This site on the GYD domain-containing protein from Syntrophorhabdus aromaticivorans posed a problem of mixed chemistry. Hydrophobic side chains on its strands lay among charged ones, next to a largely polar helix, so an antibody Fv had to cover nonpolar surface without leaving nearby charges and hydrogen-bonding groups unpaired.

Target sequence: MPIYIMISTLTDEGRKTLKKHPDRIEEVNREIENMGAKVLAQYAVLGQYDFINILDAPNNEAIAKISIELGSRGTIQIVTLPAIPVDEFIEKWGT

Starting Fv: VH: QVQLQQSGAELARPGASVKLSCKATGYTFSSYEMQWVKQRPGQGMEWIGAILAGWGIIRYTQKFKGKATLTADKSSSTAFMQLRSLASEDSAVYYCARNASGENGEYEIYWGQGTTLTVSS VL: QAVVTQESALTTSPGETVTLTCRSSTGAIAEYQIVNWVQEKPDHLFTGLIGGMSYRLPGVPARFSGSLIGDKAALTITGAQTEDEAIYFCALPYNLQEVFGGGTKLTVL

Predicted structure:
Amino acid sequence: MPIYIMISTLTDEGRKTLKKHPDRIEEVNREIENMGAKVLAQYAVLGQYDFINILDAPNNEAIAKISIELGSRGTIQIVTLPAIPVDEFIEKWGT
Amino acid sequence: QVQLQQSGAELARPGASVKLSCKATGYTFSSYEMQWVKQRPGQGMEWIGAILAGWGIIRYTQKFKGKATLTADKSSSTAFMQLRSLASEDSAVYYCARNASGENGEYEIYWGQGTTLTVSS
Amino acid sequence: QAVVTQESALTTSPGETVTLTCRSSTGAIAEYQIVNWVQEKPDHLFTGLIGGMSYRLPGVPARFSGSLIGDKAALTITGAQTEDEAIYFCALPYNLQEVFGGGTKLTVL
């Protein structure tokens, strides 16, 4: 299955929103799901990024739509990494 | 041809534990999420949780945290579900299912044949 | 928490077209949303029919189709047959989990 690592950083507006409404994280999960992906794992992280989401999505187009929709609200900035499962990667690149 | 072969029926006493298995063939087991579902008459279908063995990602519905433990053996392409502290409400048919996006860019769902668990009081 | 609602029972006749629906308590089902349809026949025989919204799985008869009708997901059986008498479940993702509908018992008389 195609896996995507979605890395997000809160903007100042995003921090204000989350402080008032921490349930906003679950609302974003439902929005991702309504756009045709599944959230498999989710982490609040420490450092230069704020959240990591592991997604099952069918293709790059679906991820691009999700990234535009979520990013356009001015609350987060998103970097998304397509990921290959290690077992599948080994199989395809082995001799 | 995706196939999911579940272990046979189980009889258990209250307070015991049981470990159910689901052997997968026809795809790369560790690359696809395996889900577990409970069916009781009159209770409908309940999603228990899922395991993505290649990533070590395990998810549970809150109701089943502490009741169910999902594991996998990549070398045998087998998913396991252990149920602990069995009670009469654990009597049900339990299914494994592969429910994920496929290589064709479409979401697909494939079911095991189910394992009946009977917990006798 | 989400509740997924289906008709509890429907009756149809051989050759008729019947539509089963699937509604989420959290709002309208969206065009790209994942909605799986599953058939349960006697002896706990589960068969996946539709993945995503409209993808008919390999080996599923062409009379089965999935679609979005208004704000509900729909399973349509065009020209129902007696062997289609079964229980039909829909399922969709919700907050890192899957939620099943209560199932629709379809009777074909």

All structures and effects on binding described here were computed, not measured. Numbering is sequential along each chain; binder residues carry VH or VL, and unprefixed residues belong to the target.

In the starting model, VH W55 and VH I57 covered a hydrophobic patch that included I3, L40, A41 and I54. CDR-H3 hydrogen-bonded to K38 and D56, VL E98 formed a salt bridge with K38, and the VL loops lay along the helix from N29 to N34. Each variant was made from, and compared with, the baseline, meaning the best design up to that point.

The variant with VH S30→H, VH L52→E, VL Y32→Q and VL Y94→W was predicted to bind much more weakly. It could not be placed reliably on the target, so its contacts were unknown. VH L52 had rested against M1, and a charge beside that nonpolar side chain may have been costly, though the mutations could not be separated.

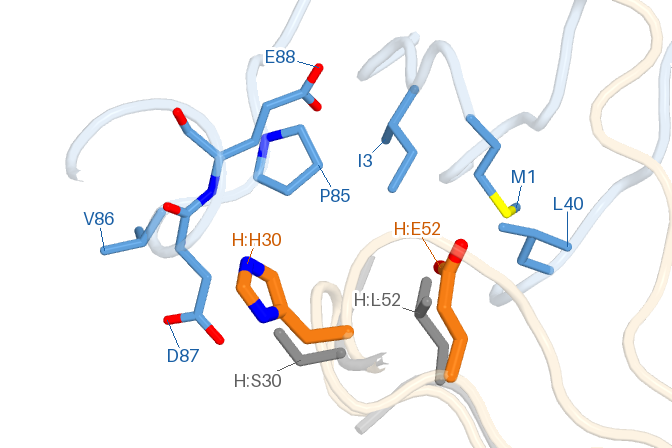
VH L52→E and VH S30→H laid onto the baseline pose near M1, I3 and P85, with old side chains gray, new ones orange and target residues blue. In every panel, a dashed line is a polar contact in that particular model; the description keeps to bonds found in a majority of the models.

Predicted binding was also greatly reduced by VH S30→N, VH I57→S, VH R59→T and VL L96→Y. No dependable pose emerged. Small polar residues may have uncovered L40, A41 and I54, while tyrosine may have fitted poorly where VL L96 had met N29, V39 and A41.

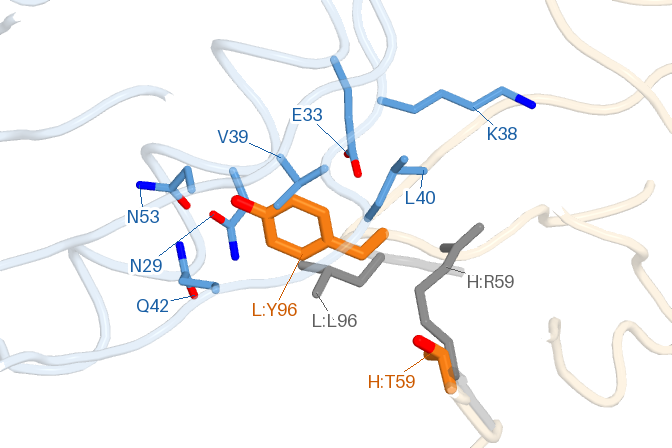
VL L96→Y and VH R59→T laid onto the baseline pose near N29, E33, V39 and L40.

With VH I57→V and VL I34→S, predicted binding was reduced. Valine kept L40 and A41 but no longer reached I54, and serine gave up the isoleucine's packing against G36, A37 and K38. VH Y107 also lost contact with G36 and K38. Both smaller side chains probably left the interface less well filled.

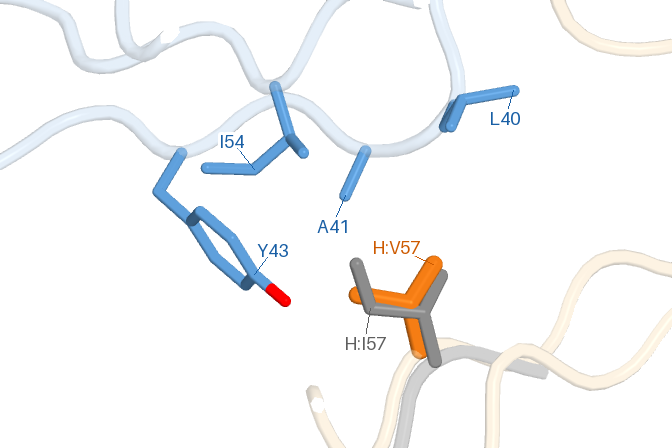
VH I57→V beside L40, A41 and I54.

VL T26→W with VL Y94→D improved predicted binding, and both were carried forward. Tryptophan lay against R30, where threonine had made no lasting contact, and aspartate replaced the tyrosine's packing on R30 with a salt bridge. An arginine can accept both an aromatic neighbor and a carboxylate partner, so either mutation may have helped. Nearby, VL Y32 gained contact with M35 and VL N95 with E26.

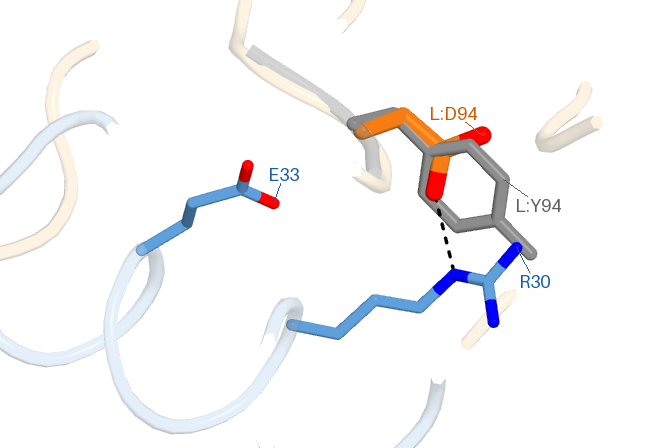
VL Y94→D beside R30 and E33.

The pair VH R59→V and VL W26→E was predicted to bind more weakly. Glutamate stayed against R30 and added a salt bridge, but valine only grazed L40, which the long arginine had covered. VL N95 also lost R30. The extra charge pair apparently did not make up for the lost packing.

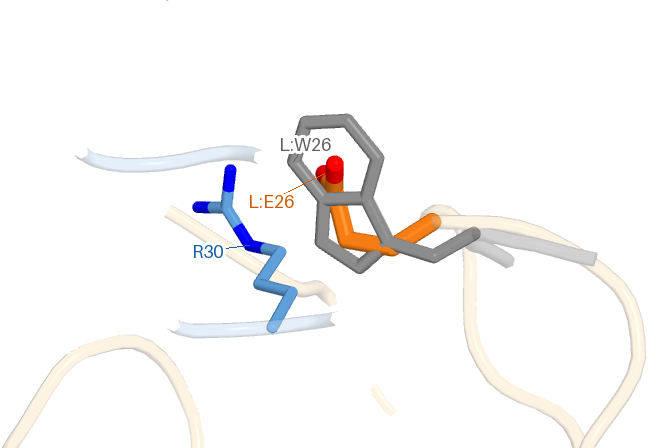
VL W26→E beside R30.

Combining VH G105→Y, VL W26→T, VL N95→S and VL L96→F sharply reduced predicted binding. Tyrosine reached P58 and threonine still met R30. Serine, however, lost the asparagine's hydrogen bond to N29 and its packing on E26 and R30, while phenylalanine exchanged N29 and the backbone hydrogen bond to E33 for L40 and Q42. A looser hold on the helix was a plausible cause.

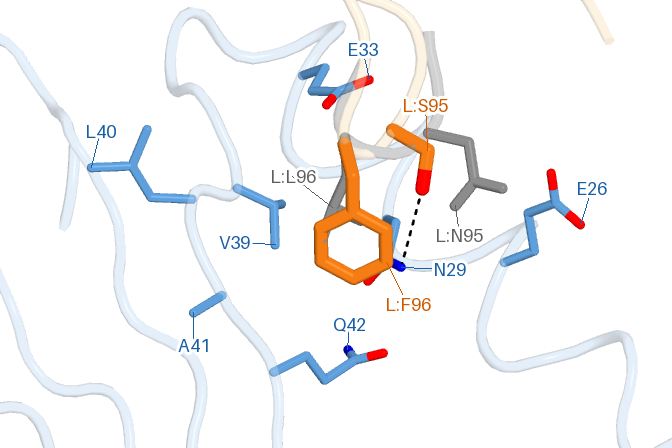
VL L96→F and VL N95→S among E26, N29, E33 and V39.

VH Y32→S, VH G102→L, VL A30→T and VL Q33→L gave a variant predicted to bind more tightly, which became the baseline. Where alanine had only brushed N34, threonine packed against it and hydrogen-bonded to its side chain and backbone. VL L33 gave up the glutamine's bonds to N34 and settled against E33. Neither new VH residue held a contact, and the tyrosine's packing on M1 was gone. VL T30 offered the likeliest explanation, but was not tested alone.

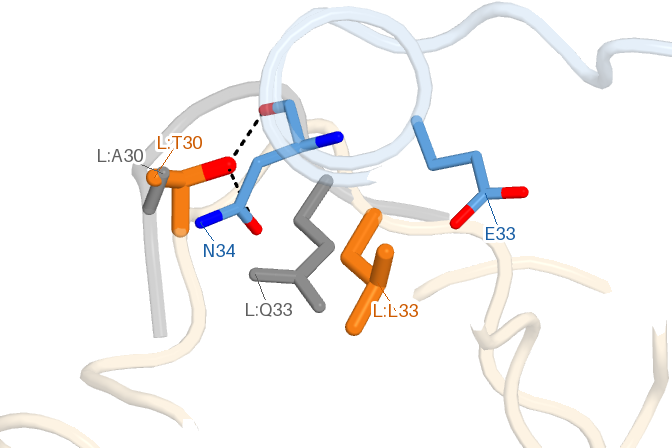
VL Q33→L and VL A30→T beside E33 and N34.

After VH G105→H, VL Y32→N, VL P93→V and VL N95→V, predicted binding was far weaker. Histidine found no partner, VL N32 retained M35, and VL V93 added K38. VL V95 lacked the amide that had hydrogen-bonded to N29, and it lost E26 and R30. The pose shifted and VL L96 let go of N29 and E33, suggesting that CDR-L3 no longer sat well on the helix.

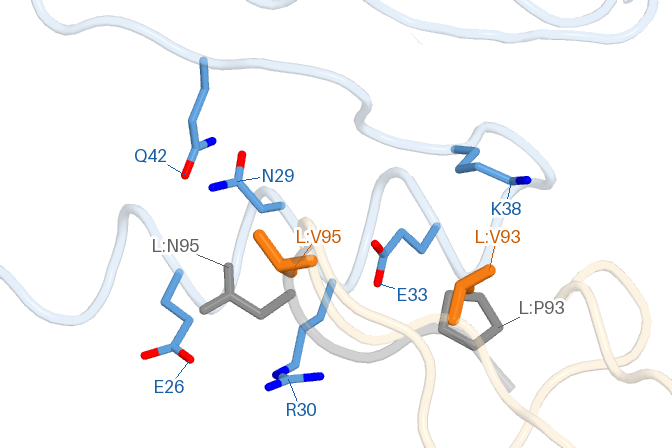
VL N95→V and VL P93→V near N29, R30, E33 and K38.

A variant carrying VH R59→L, VH E103→A, VL Y32→G and VL L96→T was predicted to bind much more weakly. Threonine scarcely reached V39 and A41 and lost the backbone hydrogen bond to E33. Glycine removed the packing on M35, VH L59 only skimmed L40, and alanine lost a marginal touch on P58. Several nonpolar contacts thinned at once, which probably accounted for the drop.

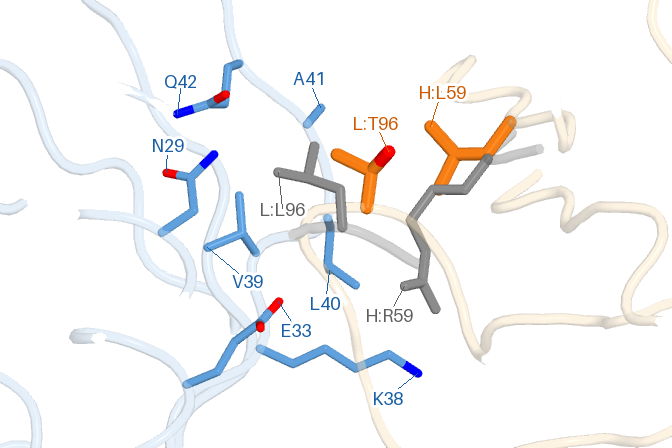
VL L96→T and VH R59→L near E33, V39, L40 and A41.

Together, VL W26→Q, VL I29→Y, VL L33→Q and VL L96→W greatly reduced predicted binding. The glutamines met R30 and N34 respectively, and tyrosine made no lasting contact. VL W96 kept E33, V39 and A41 but lost N29, while VL T30 and VL N95 lost their packing on N34 and R30. The larger ring may have disturbed the fit along the helix.

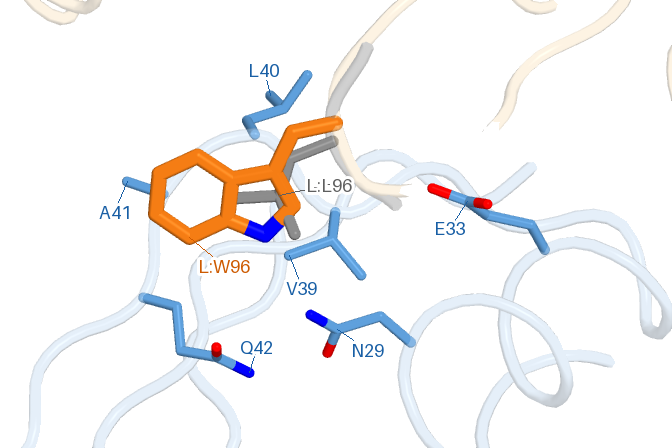
VL L96→W among N29, E33, V39 and A41.

VL W26→T, VL Y32→N, VL L33→Q and VL I34→V likewise gave much weaker predicted binding. Threonine and asparagine retained R30 and M35, glutamine moved from E33 to N34, and valine lost K38. Again VL T30 no longer packed against N34, nor VL N95 against R30. Replacing large side chains across CDR-L1 may have loosened the loop, although the contacts did not single out a cause.

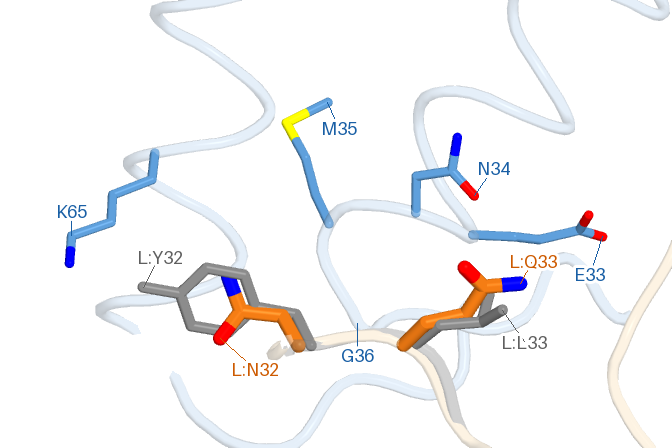
VL Y32→N and VL L33→Q beside E33, N34 and M35.

With VH R59→M, VL L33→H, VL I34→Y and VL L96→M, the Fv was predicted to bind far more weakly. VH M59 kept L40, histidine hydrogen-bonded to N34, and tyrosine to the G36 backbone. VL M96 traded N29 for Q42, and the packing of VL L33 on E33 and VL T30 on N34 disappeared. These modest exchanges did not fully explain so large a loss.

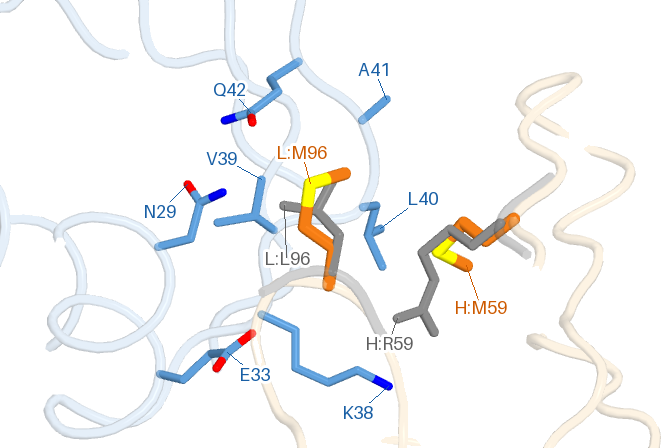
VL L96→M and VH R59→M near N29, V39, L40 and Q42.

VL S54→T and VL Q97→L left predicted binding essentially unchanged, and the baseline was kept. Neither position engaged the target steadily before or after mutation.

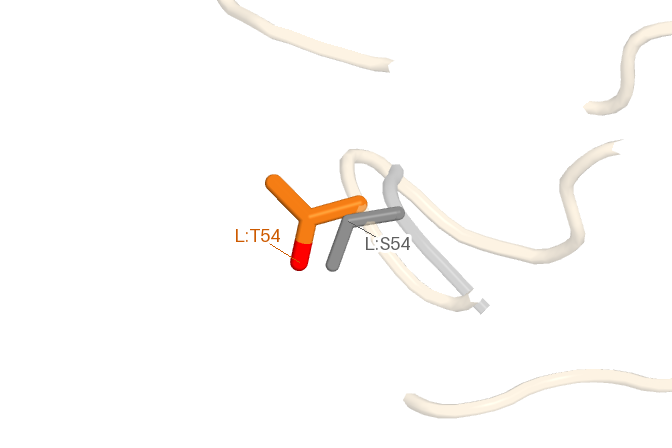
VL S54→T, with no target residue near enough to be drawn.

The set VH E33→Y, VH W55→L, VL W26→E and VL T30→S reduced predicted binding. Tyrosine exchanged a salt bridge with K38 for contact with L40. Leucine kept I3 and P85 but did not span to I54 and A83 as tryptophan had, and serine retained only the hydrogen bond to the N34 backbone. VL E26 again paired with R30, apparently without offsetting the losses.

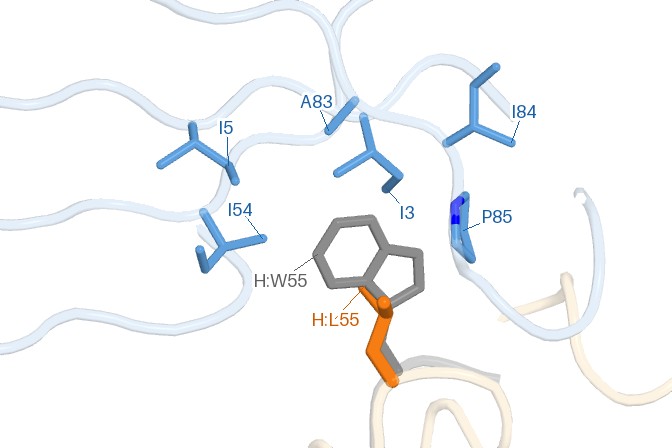
VH W55→L among I3, I54, A83 and P85.

For VH I57→T with VL Y32→L, predicted binding was about the same, and neither mutation was retained. Threonine held L40 and A41 while losing I54, and leucine took over the contact with M35. This suggested that reaching I54 from VH position 57 was dispensable, and that the earlier loss with VH I57→V may have owed more to the accompanying VL I34→S.

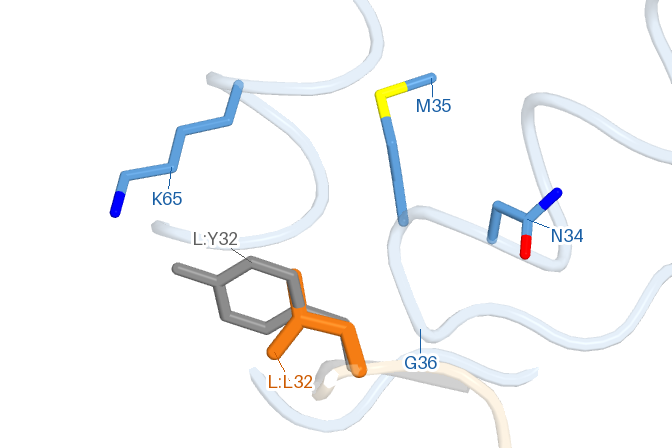
VL Y32→L beside N34, M35 and K65.

The variant bearing VH N99→D, VH E106→K, VL I34→V and VL S54→T was predicted to bind more tightly and became the baseline. Aspartate formed a salt bridge with K38, where asparagine had by then lost steady contact, although VH E33 gave up its own bridge to that lysine. Valine stayed against K38, VH K106 and VL T54 made no lasting contact, and VH N104 gained a backbone hydrogen bond with P58. A better-placed carboxylate was a reasonable but unisolated explanation.

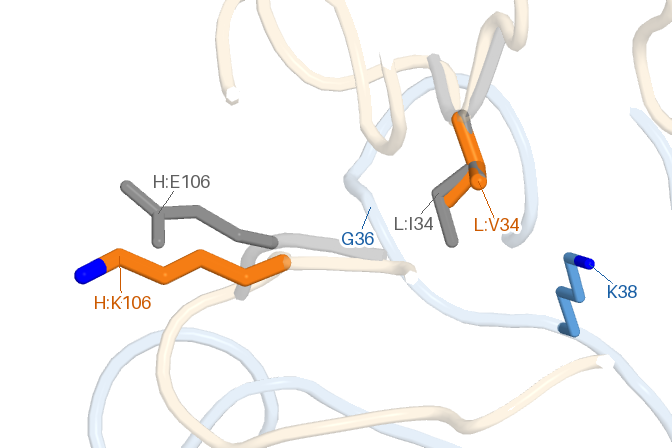
VL I34→V and VH E106→K, with G36 and K38.

Introducing VH G105→H, VL L33→V, VL P93→S and VL E98→R strongly reduced predicted binding. Histidine gained M1 and P58, valine kept N34 but lost E33, and serine still met E33. The charge reversal removed a salt bridge with K38 and put a positive residue in place of its partner, probably the main cost. The bond between VH N104 and P58 also disappeared.

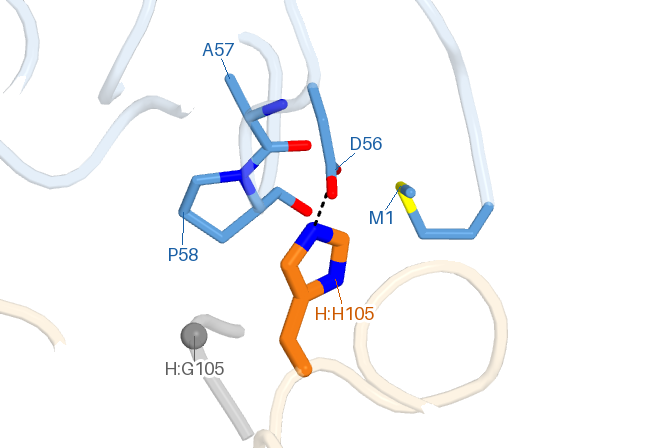
VH G105→H near M1, D56 and P58.

VH R59→Y, VH S101→T, VH Y107→L and VL P93→Q produced a variant predicted to bind much more weakly. The hydrogen bonds from VH S101 and VH Y107 to D56 were lost, as was their packing on M1 and K38, and VH Y59 hardly reached L40. Glutamine added contact with K38, but VH N104 released P58 and N59. Depriving the D56 carboxylate of its donors was a likely penalty.

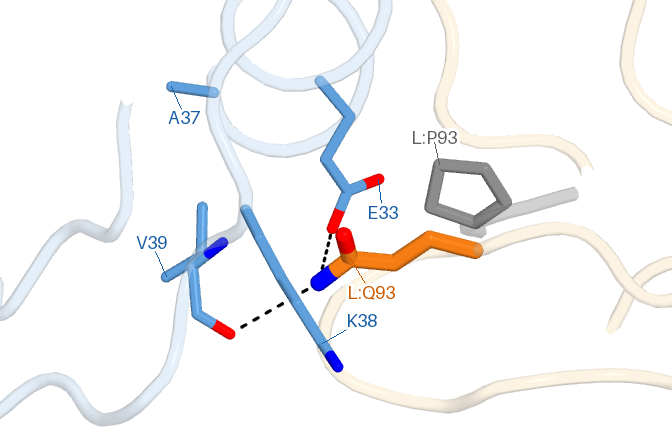
VL P93→Q beside E33, A37 and K38.

The best design overall carried VH Y32→S, VH N99→D, VH G102→L and VH E106→K, with VL T26→W, VL A30→T, VL Q33→L, VL I34→V, VL S54→T and VL Y94→D. It was predicted to bind far more tightly than the starting Fv, with a confidently modelled interface.

Final Fv: VH: QVQLQQSGAELARPGASVKLSCKATGYTFSSSEMQWVKQRPGQGMEWIGAILAGWGIIRYTQKFKGKATLTADKSSSTAFMQLRSLASEDSAVYYCARDASLENGKYEIYWGQGTTLTVSS VL: QAVVTQESALTTSPGETVTLTCRSSWGAITEYLVVNWVQEKPDHLFTGLIGGMTYRLPGVPARFSGSLIGDKAALTITGAQTEDEAIYFCALPDNLQEVFGGGTKLTVL

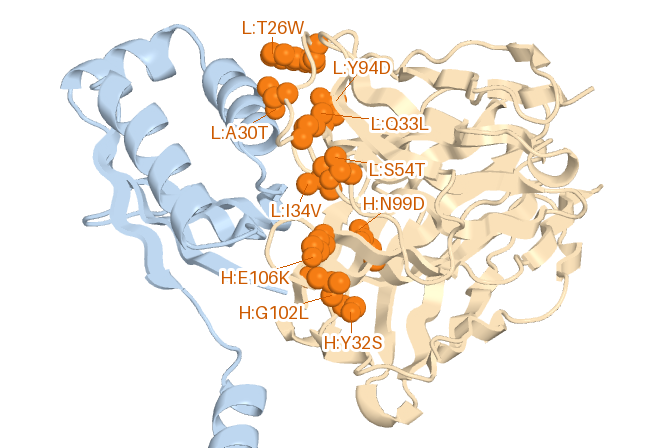
The final complex, with the target pale blue, the binder pale orange and side chains that differ from the start as orange spheres.

The predictions favored a binder that gave the target's charges suitable partners: carboxylates at VH 99 and VL 98 for K38, an aspartate at VL 94 and a tryptophan at VL 26 for R30, and the hydroxyls of VH S101 and VH Y107 for D56. Along the helix they favored threonine at VL 30 for N34, and asparagine at VL 95 for N29, with the CDR-L3 backbone bonding to E33. Nonpolar cover came from leucine at VL 96 against V39 and A41, the broad ring of VH W55 over I3, A83 and P85, the long chain of VH R59 on L40, and isoleucine or valine at VL 34 beside K38. VH 57 and VL 32 tolerated threonine and leucine respectively.

The predictions disfavored a positive charge at VL 98, loss of the donors to D56, and exchanges of packing for an extra polar contact. Every variant that replaced VL L96, VL N95, VL P93, VL W26 or VH R59 fared worse. Because those mutations always came with others, they marked positions to treat cautiously rather than proven individual requirements.